# Mutating a minibinder against a bacterial phosphatase domain

The starting design is a 67-residue minibinder that rests its first and third helices against a bacterial phosphotyrosine protein phosphatase I domain-containing protein.

Target sequence: MKKILVLCTGNSCRSIMAEAAINHYLKDQFIAYSAGVQPSVINPWAVRVLSELGIDTGAYYSKSVTEFLSREDLDLVITVCDHARESCPVFLKPVQQVHLGIEDPAPYSGLPEEEALPYFRKALEDVIDKVLGYLKTLD

Starting binder sequence: RQYSPAERRYLGAVSLAYRKLMALEYRKGNLEKVEELAREYLEKYPDGPNVENVREYYRAVRKKLAQ

Modelled complex:
Amino acid sequence: MKKILVLCTGNSCRSIMAEAAINHYLKDQFIAYSAGVQPSVINPWAVRVLSELGIDTGAYYSKSVTEFLSREDLDLVITVCDHARESCPVFLKPVQQVHLGIEDPAPYSGLPEEEALPYFRKALEDVIDKVLGYLKTLD
Amino acid sequence: RQYSPAERRYLGAVSLAYRKLMALEYRKGNLEKVEELAREYLEKYPDGPNVENVREYYRAVRKKLAQ
């Protein structure tokens, strides 16, 4: 089982989506974690669009990347926003890092439901296409 | 603390150098050197860039040394 850490800035949307989707669809091959360089709270729209696909988020929460800096068992770190790529921390045990940028839906969080949801659905679709697509190519 | 832009660039480079050196020494198994570097950084730059990351390195290395 390969252990994957997905990083974004807040660990509120894109990296949570990736953690949840990987653990849901690719659980036989990967164990996913997520973290933020400046952690906040999970975006309710991220929870909503994951639930539309039957993916439960009850066990997930936003957390700091500092919790992972001393891990010796991570196989891959994926950054999904430019800020996380530029601020990607130094891990004590070297680990491969890959950047798979996903457009941030957070600016649309304040819109009415019918206007906000398409942006969050798009972000989840992009996560599945890019992040899980990448993982499926690994031997 | 308010740092000038030049001070921020300098401190950022210092922080990165310490953290990269700590990772290098960790890979060599030189855990006491990692502890020393972490302690030195925390004393010199208690409000410096990435100080929380250095605190985690310090905690992790001290835990390993206690084993």
């Amino acid at each position: 089982m390969k252990k994957i850490l997905v990083l974004c800035t807040g660990n509120s949307c894109r990296s949570i989506m990736a953690e949840a989707a990987i653990n849901h669809y690719l659980k036989d091959q990967f164990i996913a974690y997520s973290a933020g360089v400046q952690p906040s709270v999970i975006n309710p729209w991220a929870v909503r669009v994951l639930s539309e696909l039957g993916i439960d988020t009850g066990a997930y929460y936003s957390k700091s990347v500092t919790e992972f800096l001393s891990r010796e068992d991570l196989d891959l770190v994926i950054t999904v926003c430019d800020h996380a790529r530029e601020s990607c921390p130094v891990f004590l045990k070297p680990v491969q890092q890959v950047h798979l940028g996903i457009e941030d839906p957070a600016p649309y969080s304040g819109l009415p439901e019918e206007e906000a949801l398409p942006y969050f659905r798009k972000a989840l679709e992009d996560v599945i296409d890019k992040v899980l697509g990448y993982l499926k190519t690994l031997d | 603390r308010q740092y000038s832009p030049a001070e921020r660039r300098y401190l950022g480079a210092v922080s990165l150098a310490y953290r990269k050196l700590m990772a290098l020494e960790y890979r060599k198994g030189n855990l006491e050197k990692v502890e020393e570097l972490a302690r030195e950084y925390l004393e010199k730059y208690p409000d410096g860039p990435n100080v929380e990351n250095v605190r985690e390195y310090y905690r992790a290395v001290r835990k390993k040394l206690a084993q």

Binder helix 1 lies along a target loop carrying Val90, Leu92 and Pro94, while helix 3 covers the target's Leu69 and Ser70. Both helices also reach target Glu72. Nothing here is measured in a lab: the structures and the effects of mutations are all computed predictions. Each mutant is made from the current lead, meaning the best design so far, and compared with it.

## The contacts at target Glu72 and Leu92

K64L replaces a helix 3 lysine that forms a salt bridge with target Glu72. Predicted affinity decreases sharply, and the mutant cannot be placed reliably on the target. Leucine has no charge to offer the glutamate, so the lost ion pair is the likely cause.

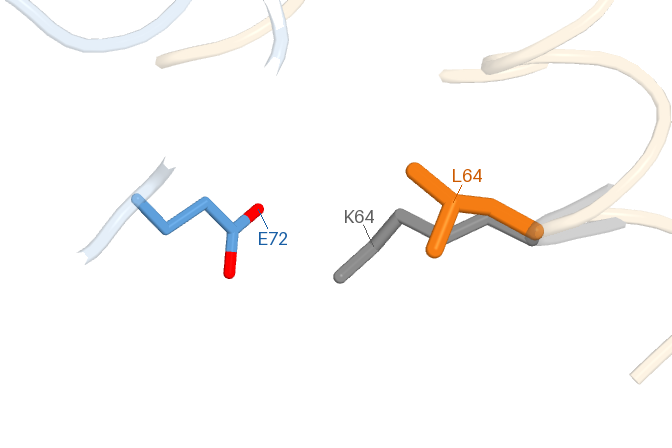
K64L laid onto the starting pose near target Glu72, with the old side chain in gray, the new one in orange and the target's residues in blue. Only one of the repeated predictions is pictured each time, with dashes for its possible hydrogen bonds; the text follows the consensus of the predictions, so the two can differ.

Y26H changes a helix 1 tyrosine that hydrogen bonds to target Glu72 and leans against both that residue and Leu92. This mutant comes out far behind in the prediction, with no dependable binding geometry. Histidine can hydrogen bond too, but it is probably too short to do tyrosine's job here.

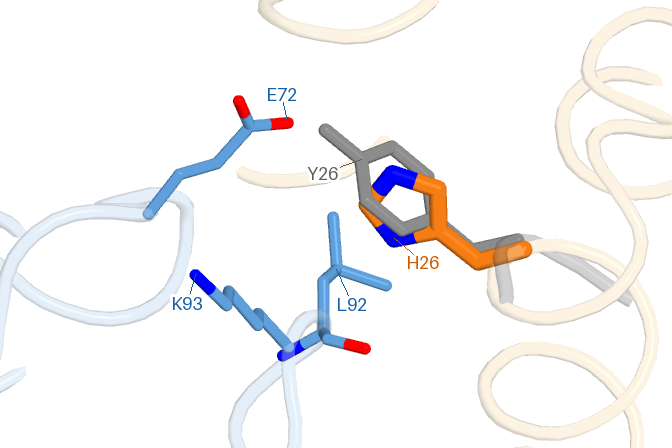
Y26H overlaid on the starting pose, with target Glu72, Leu92 and Lys93.

On helix 3, Y57M replaces a tyrosine that lies against target Leu69 and Leu92 and hydrogen bonds to the backbone of Val90. The mutation is expected to reduce affinity greatly, and the binder's position becomes uncertain. Methionine is hydrophobic but lacks the flat ring and the hydroxyl, either of which may be needed.

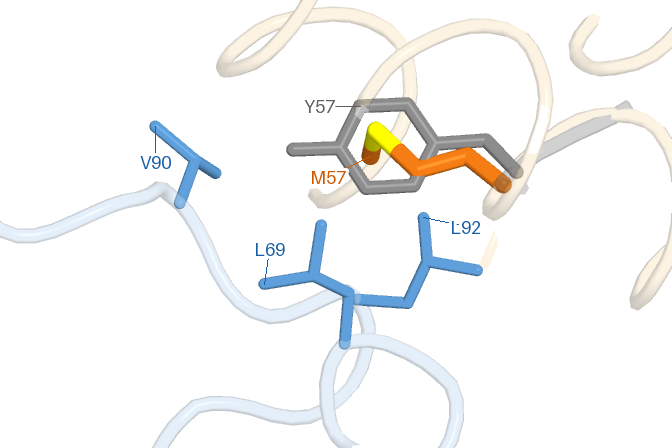
Y57M superimposed on the starting pose among target Leu69, Val90 and Leu92.

## The target loop from Val90 to Pro94

The next mutant combines M22I, R27Q and A60V. In the starting binder, Met22 grazes target Leu92, Arg27 rests on target Pro94, and Ala60 just reaches target Ser70. Together the mutations cause a large decrease in predicted affinity. No trustworthy complex emerges, and this result alone cannot pin the loss on any one of them.

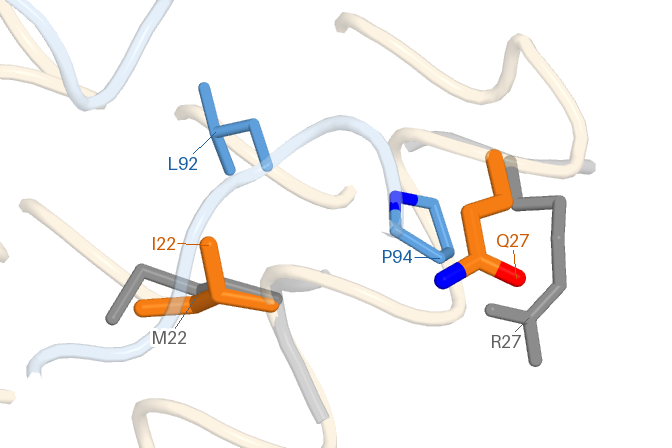
R27Q and M22I laid onto the starting pose beside target Leu92 and Pro94.

R27Y puts an aromatic ring in place of the arginine resting on target Pro94. It falls far behind in the prediction, and its placement is unreliable. Aromatic rings often stack well on proline, but a broad, rigid side chain may not fit this spot.

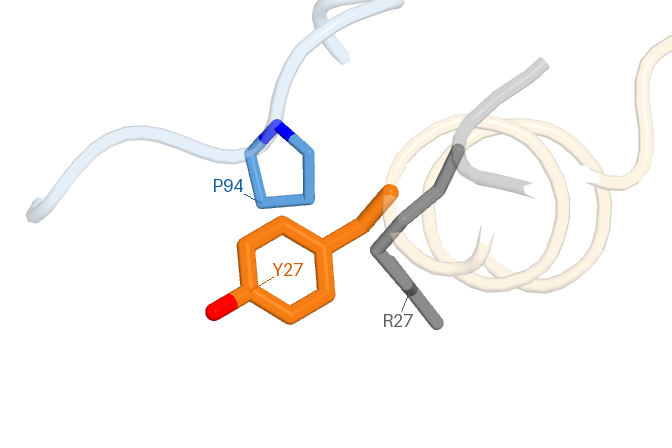
R27Y next to target Pro94.

R27Q, now alone, swaps the same arginine at target Pro94 for glutamine. Predicted affinity increases, and this mutant becomes the current lead. Gln27 keeps the proline contact, so the gain may come from making it with a shorter, uncharged side chain. The earlier triple mutant's loss therefore seems to involve M22I, A60V or the way the mutations combine.

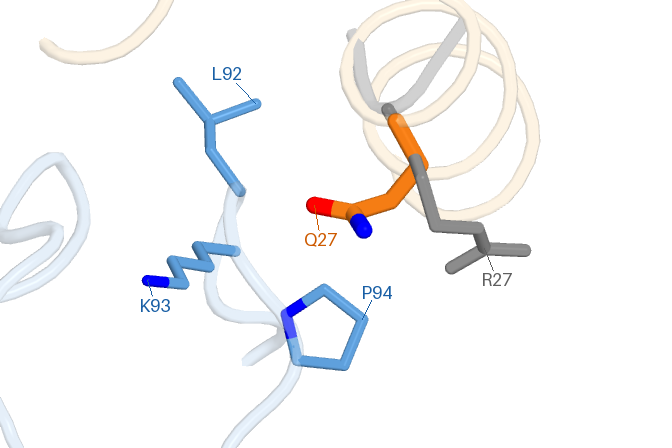
R27Q with target Leu92, Lys93 and Pro94.

K20Y alters a helix 1 lysine that only brushes target Val90 in the current lead. The prediction puts it far behind, without settling on a bound arrangement. Losing so faint a contact hardly explains that, though the ring itself may be hard to accommodate.

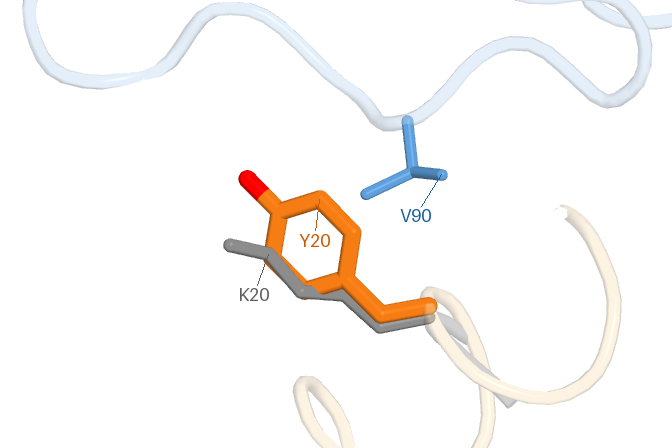
K20Y beside target Val90.

One position earlier, R19Q replaces an arginine lying against target Val90. This is expected to enhance affinity greatly, and the current lead now carries both R19Q and R27Q. Gln19 lies against the same valine, so the contacts do not account for the size of the gain. Possibly a neutral amide is easier than a charged group to shield from water beside a hydrophobic loop.

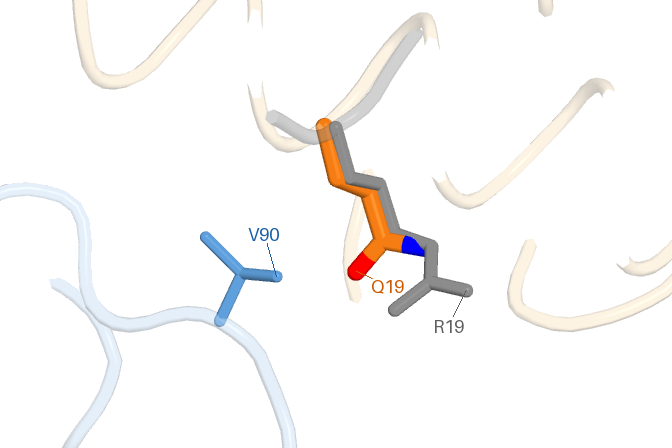
R19Q beside target Val90.

## Around target Ser70, Glu72 and Pro94

Y26R, E56R and Y57M are made together. Binder Tyr26 contacts target Glu72 and Leu92, binder Glu56 hydrogen bonds to target Ser70, and binder Tyr57 engages target Leu69, Leu92 and the Val90 backbone. Predicted affinity decreases steeply, leaving no credible docking. Y57M was already damaging alone in the starting design, so the part played by the arginines is unclear.

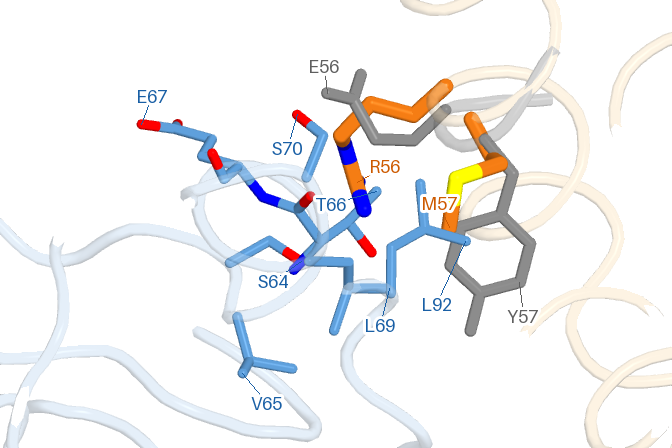
E56R and Y57M laid onto the current lead's pose, with target Ser64, Val65, Thr66, Glu67, Leu69, Ser70 and Leu92.

A60V by itself enlarges the helix 3 alanine that just reaches target Ser70. It comes out behind in the prediction. Val60 makes fuller contact with the serine, but binder Glu56 loses its hydrogen bond to that residue. The added bulk seems to displace a polar interaction worth more than the new packing.

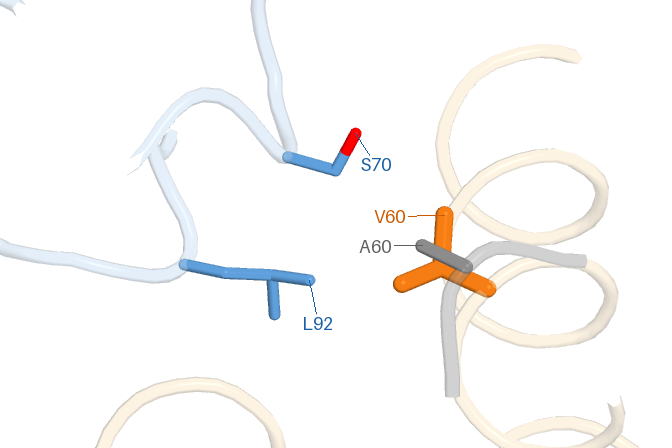
A60V with target Ser70 and Leu92.

Another mutant brings together A23V, Q27Y and K64R. Beforehand, binder Ala23 touches target Leu92, Gln27 sits on target Pro94, and Lys64 pairs with target Glu72. The combination is expected to reduce affinity. Val23 reaches both Leu92 and Pro94 on the target and Arg64 preserves the salt bridge, but Tyr27 finds no lasting contact. The tyrosine is a reasonable suspect given the earlier R27Y result, although it is not isolated here.

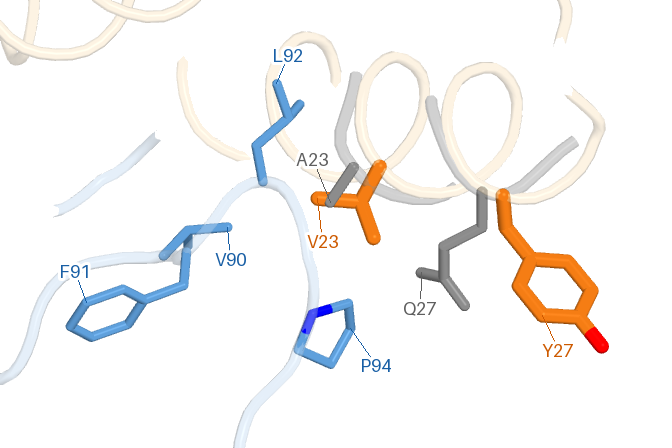
A23V and Q27Y along target Val90, Phe91, Leu92 and Pro94.

E52Y, E56D and K64E all fall on helix 3, where Glu52 skims target Thr66, Glu56 hydrogen bonds to target Ser70, and Lys64 pairs with target Glu72. This mutant lands far behind in the prediction, with its binding mode unresolved. Glu64 would put like charges where the salt bridge was, which is plausibly harmful, but the other mutations could contribute as well.

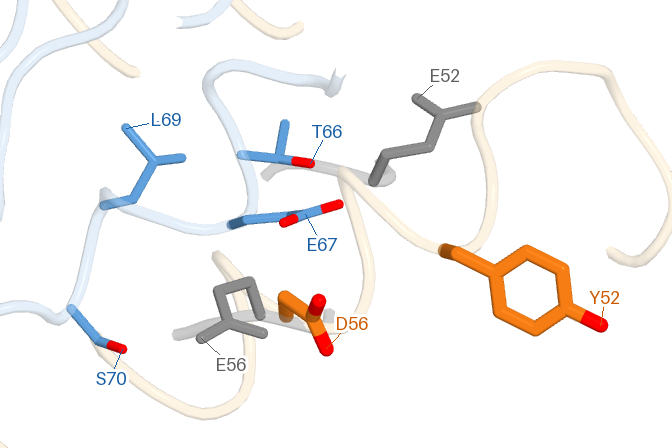
E56D and E52Y near target Thr66, Glu67, Leu69 and Ser70.

E56D alone keeps the negative charge and shortens the side chain that bonds to target Ser70 by one methylene. The decrease in predicted affinity is large, and no reliable complex is found. Charge is evidently not enough, and aspartate probably cannot reach the serine in the same way.

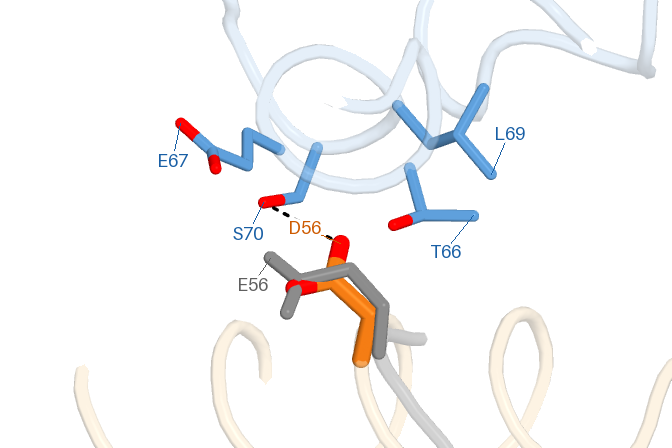
E56D near target Thr66, Glu67, Leu69 and Ser70.

Q27N makes a similar trim on helix 1, at the glutamine touching target Pro94. Predicted affinity is essentially unchanged, so the current lead keeps Gln27. Asn27 retains the proline contact and adds a hydrogen bond to the backbone of target Leu92. That bond may only repay the cost of giving up bonds to water.

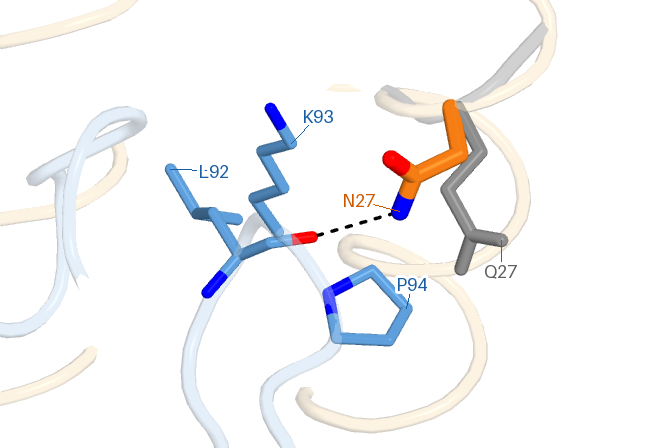
Q27N with target Leu92, Lys93 and Pro94.

## The surface spanning target Val65, Pro89 and Val90

M22I, N53Y and V54L form the next mutant. Binder Met22 grazes target Leu92, Asn53 rests against target Leu69, and binder Val54 has no persistent contact with the target. The mutant comes out ahead in the prediction, and all three mutations pass into the current lead.

Tyr53 now spreads across target Val65, Thr66, Leu69 and Pro89, whereas Ile22 remains marginal and Leu54 stays out of steady contact. Elsewhere, binder Gln19 gains a hydrogen bond to the backbone of target Val90, Glu52 settles against target Thr66, and Ala23 loses its contact with target Leu92. Covering a largely hydrophobic patch with a ring is a plausible source of the gain, but none of these mutations is tested alone, so the credit belongs to the set.

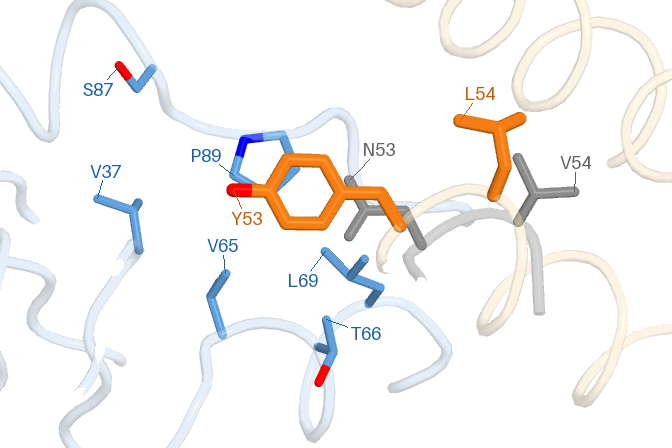
N53Y and V54L with target Val37, Val65, Thr66, Leu69, Ser87 and Pro89.

L16F enlarges a helix 1 leucine that is only in light contact with target Val90. The prediction is about level, and the current lead retains Leu16. Phe16 does lie more fully against the valine, which suggests that extra hydrophobic contact at this edge is worth little.

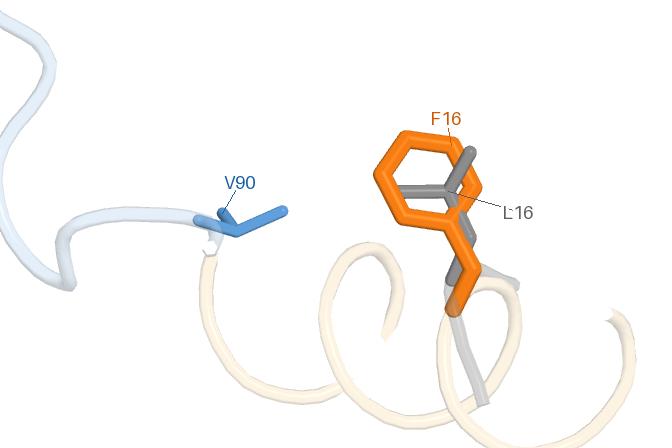
L16F beside target Val90.

Q19M replaces the glutamine that now both touches target Val90 and hydrogen bonds to its backbone. Predicted affinity decreases sharply. Met19 contacts target Pro89 as well as Val90, but the hydrogen bond is gone, and binder Glu56 loses a contact with target Thr66. Since methionine is also neutral, removing arginine's charge is probably only part of glutamine's advantage. The target's exposed backbone seems to favor an amide partner.

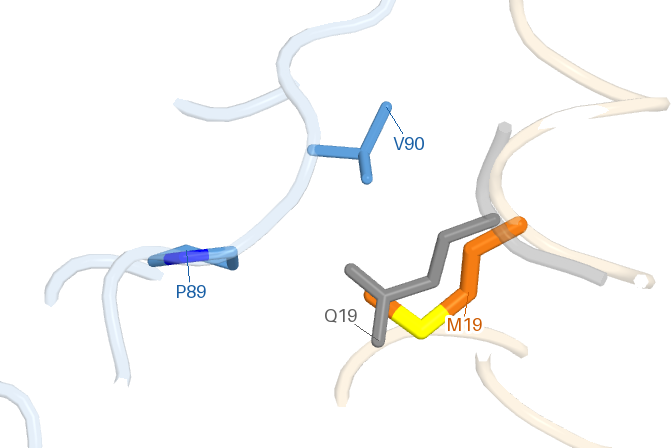
Q19M with target Pro89 and Val90.

## The interface as a whole

The best design overall carries R19Q, M22I, R27Q, N53Y and V54L. It comes out far ahead of the starting design in the prediction, and its interface is modelled with confidence.

Final binder sequence: RQYSPAERRYLGAVSLAYQKLIALEYQKGNLEKVEELAREYLEKYPDGPNVEYLREYYRAVRKKLAQ

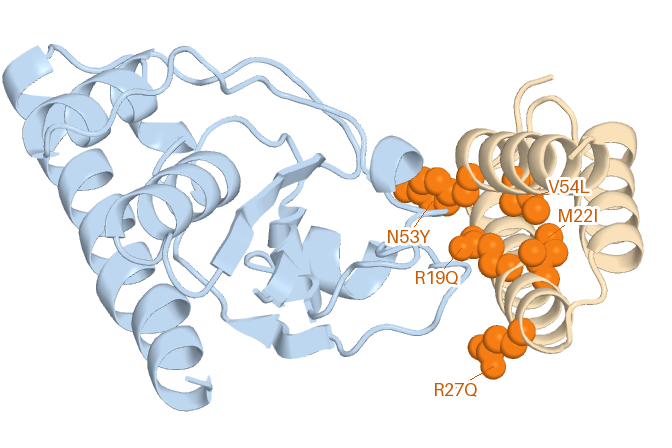
The final complex, with the target in pale blue, the binder in pale orange and the side chains that differ from the start as orange spheres.

The predictions favor a binder that covers this target's hydrophobic residues while meeting the polar groups among them. Binder Tyr26 and Tyr57 do both, setting their rings against target Leu92 and hydrogen bonding to target Glu72 and the Val90 backbone, respectively. Position 56 favors glutamate, long enough to reach target Ser70, and position 64 favors a positive charge opposite target Glu72, with lysine the best supported choice.

Along the target's loop, neutral amides do best: glutamine at binder position 19, and glutamine or asparagine at 27. Tyrosine at 53, in the company of binder Ile22 and Leu54, extends the interface over target Val65, Thr66 and Pro89.

The predictions argue against replacing binder Tyr26 or Tyr57, shortening Glu56 or removing the positive charge at 64. They also disfavor tyrosine at 20 or 27, valine at 60 and methionine at 19. Added packing is a poor guide by itself here, especially when it costs a hydrogen bond.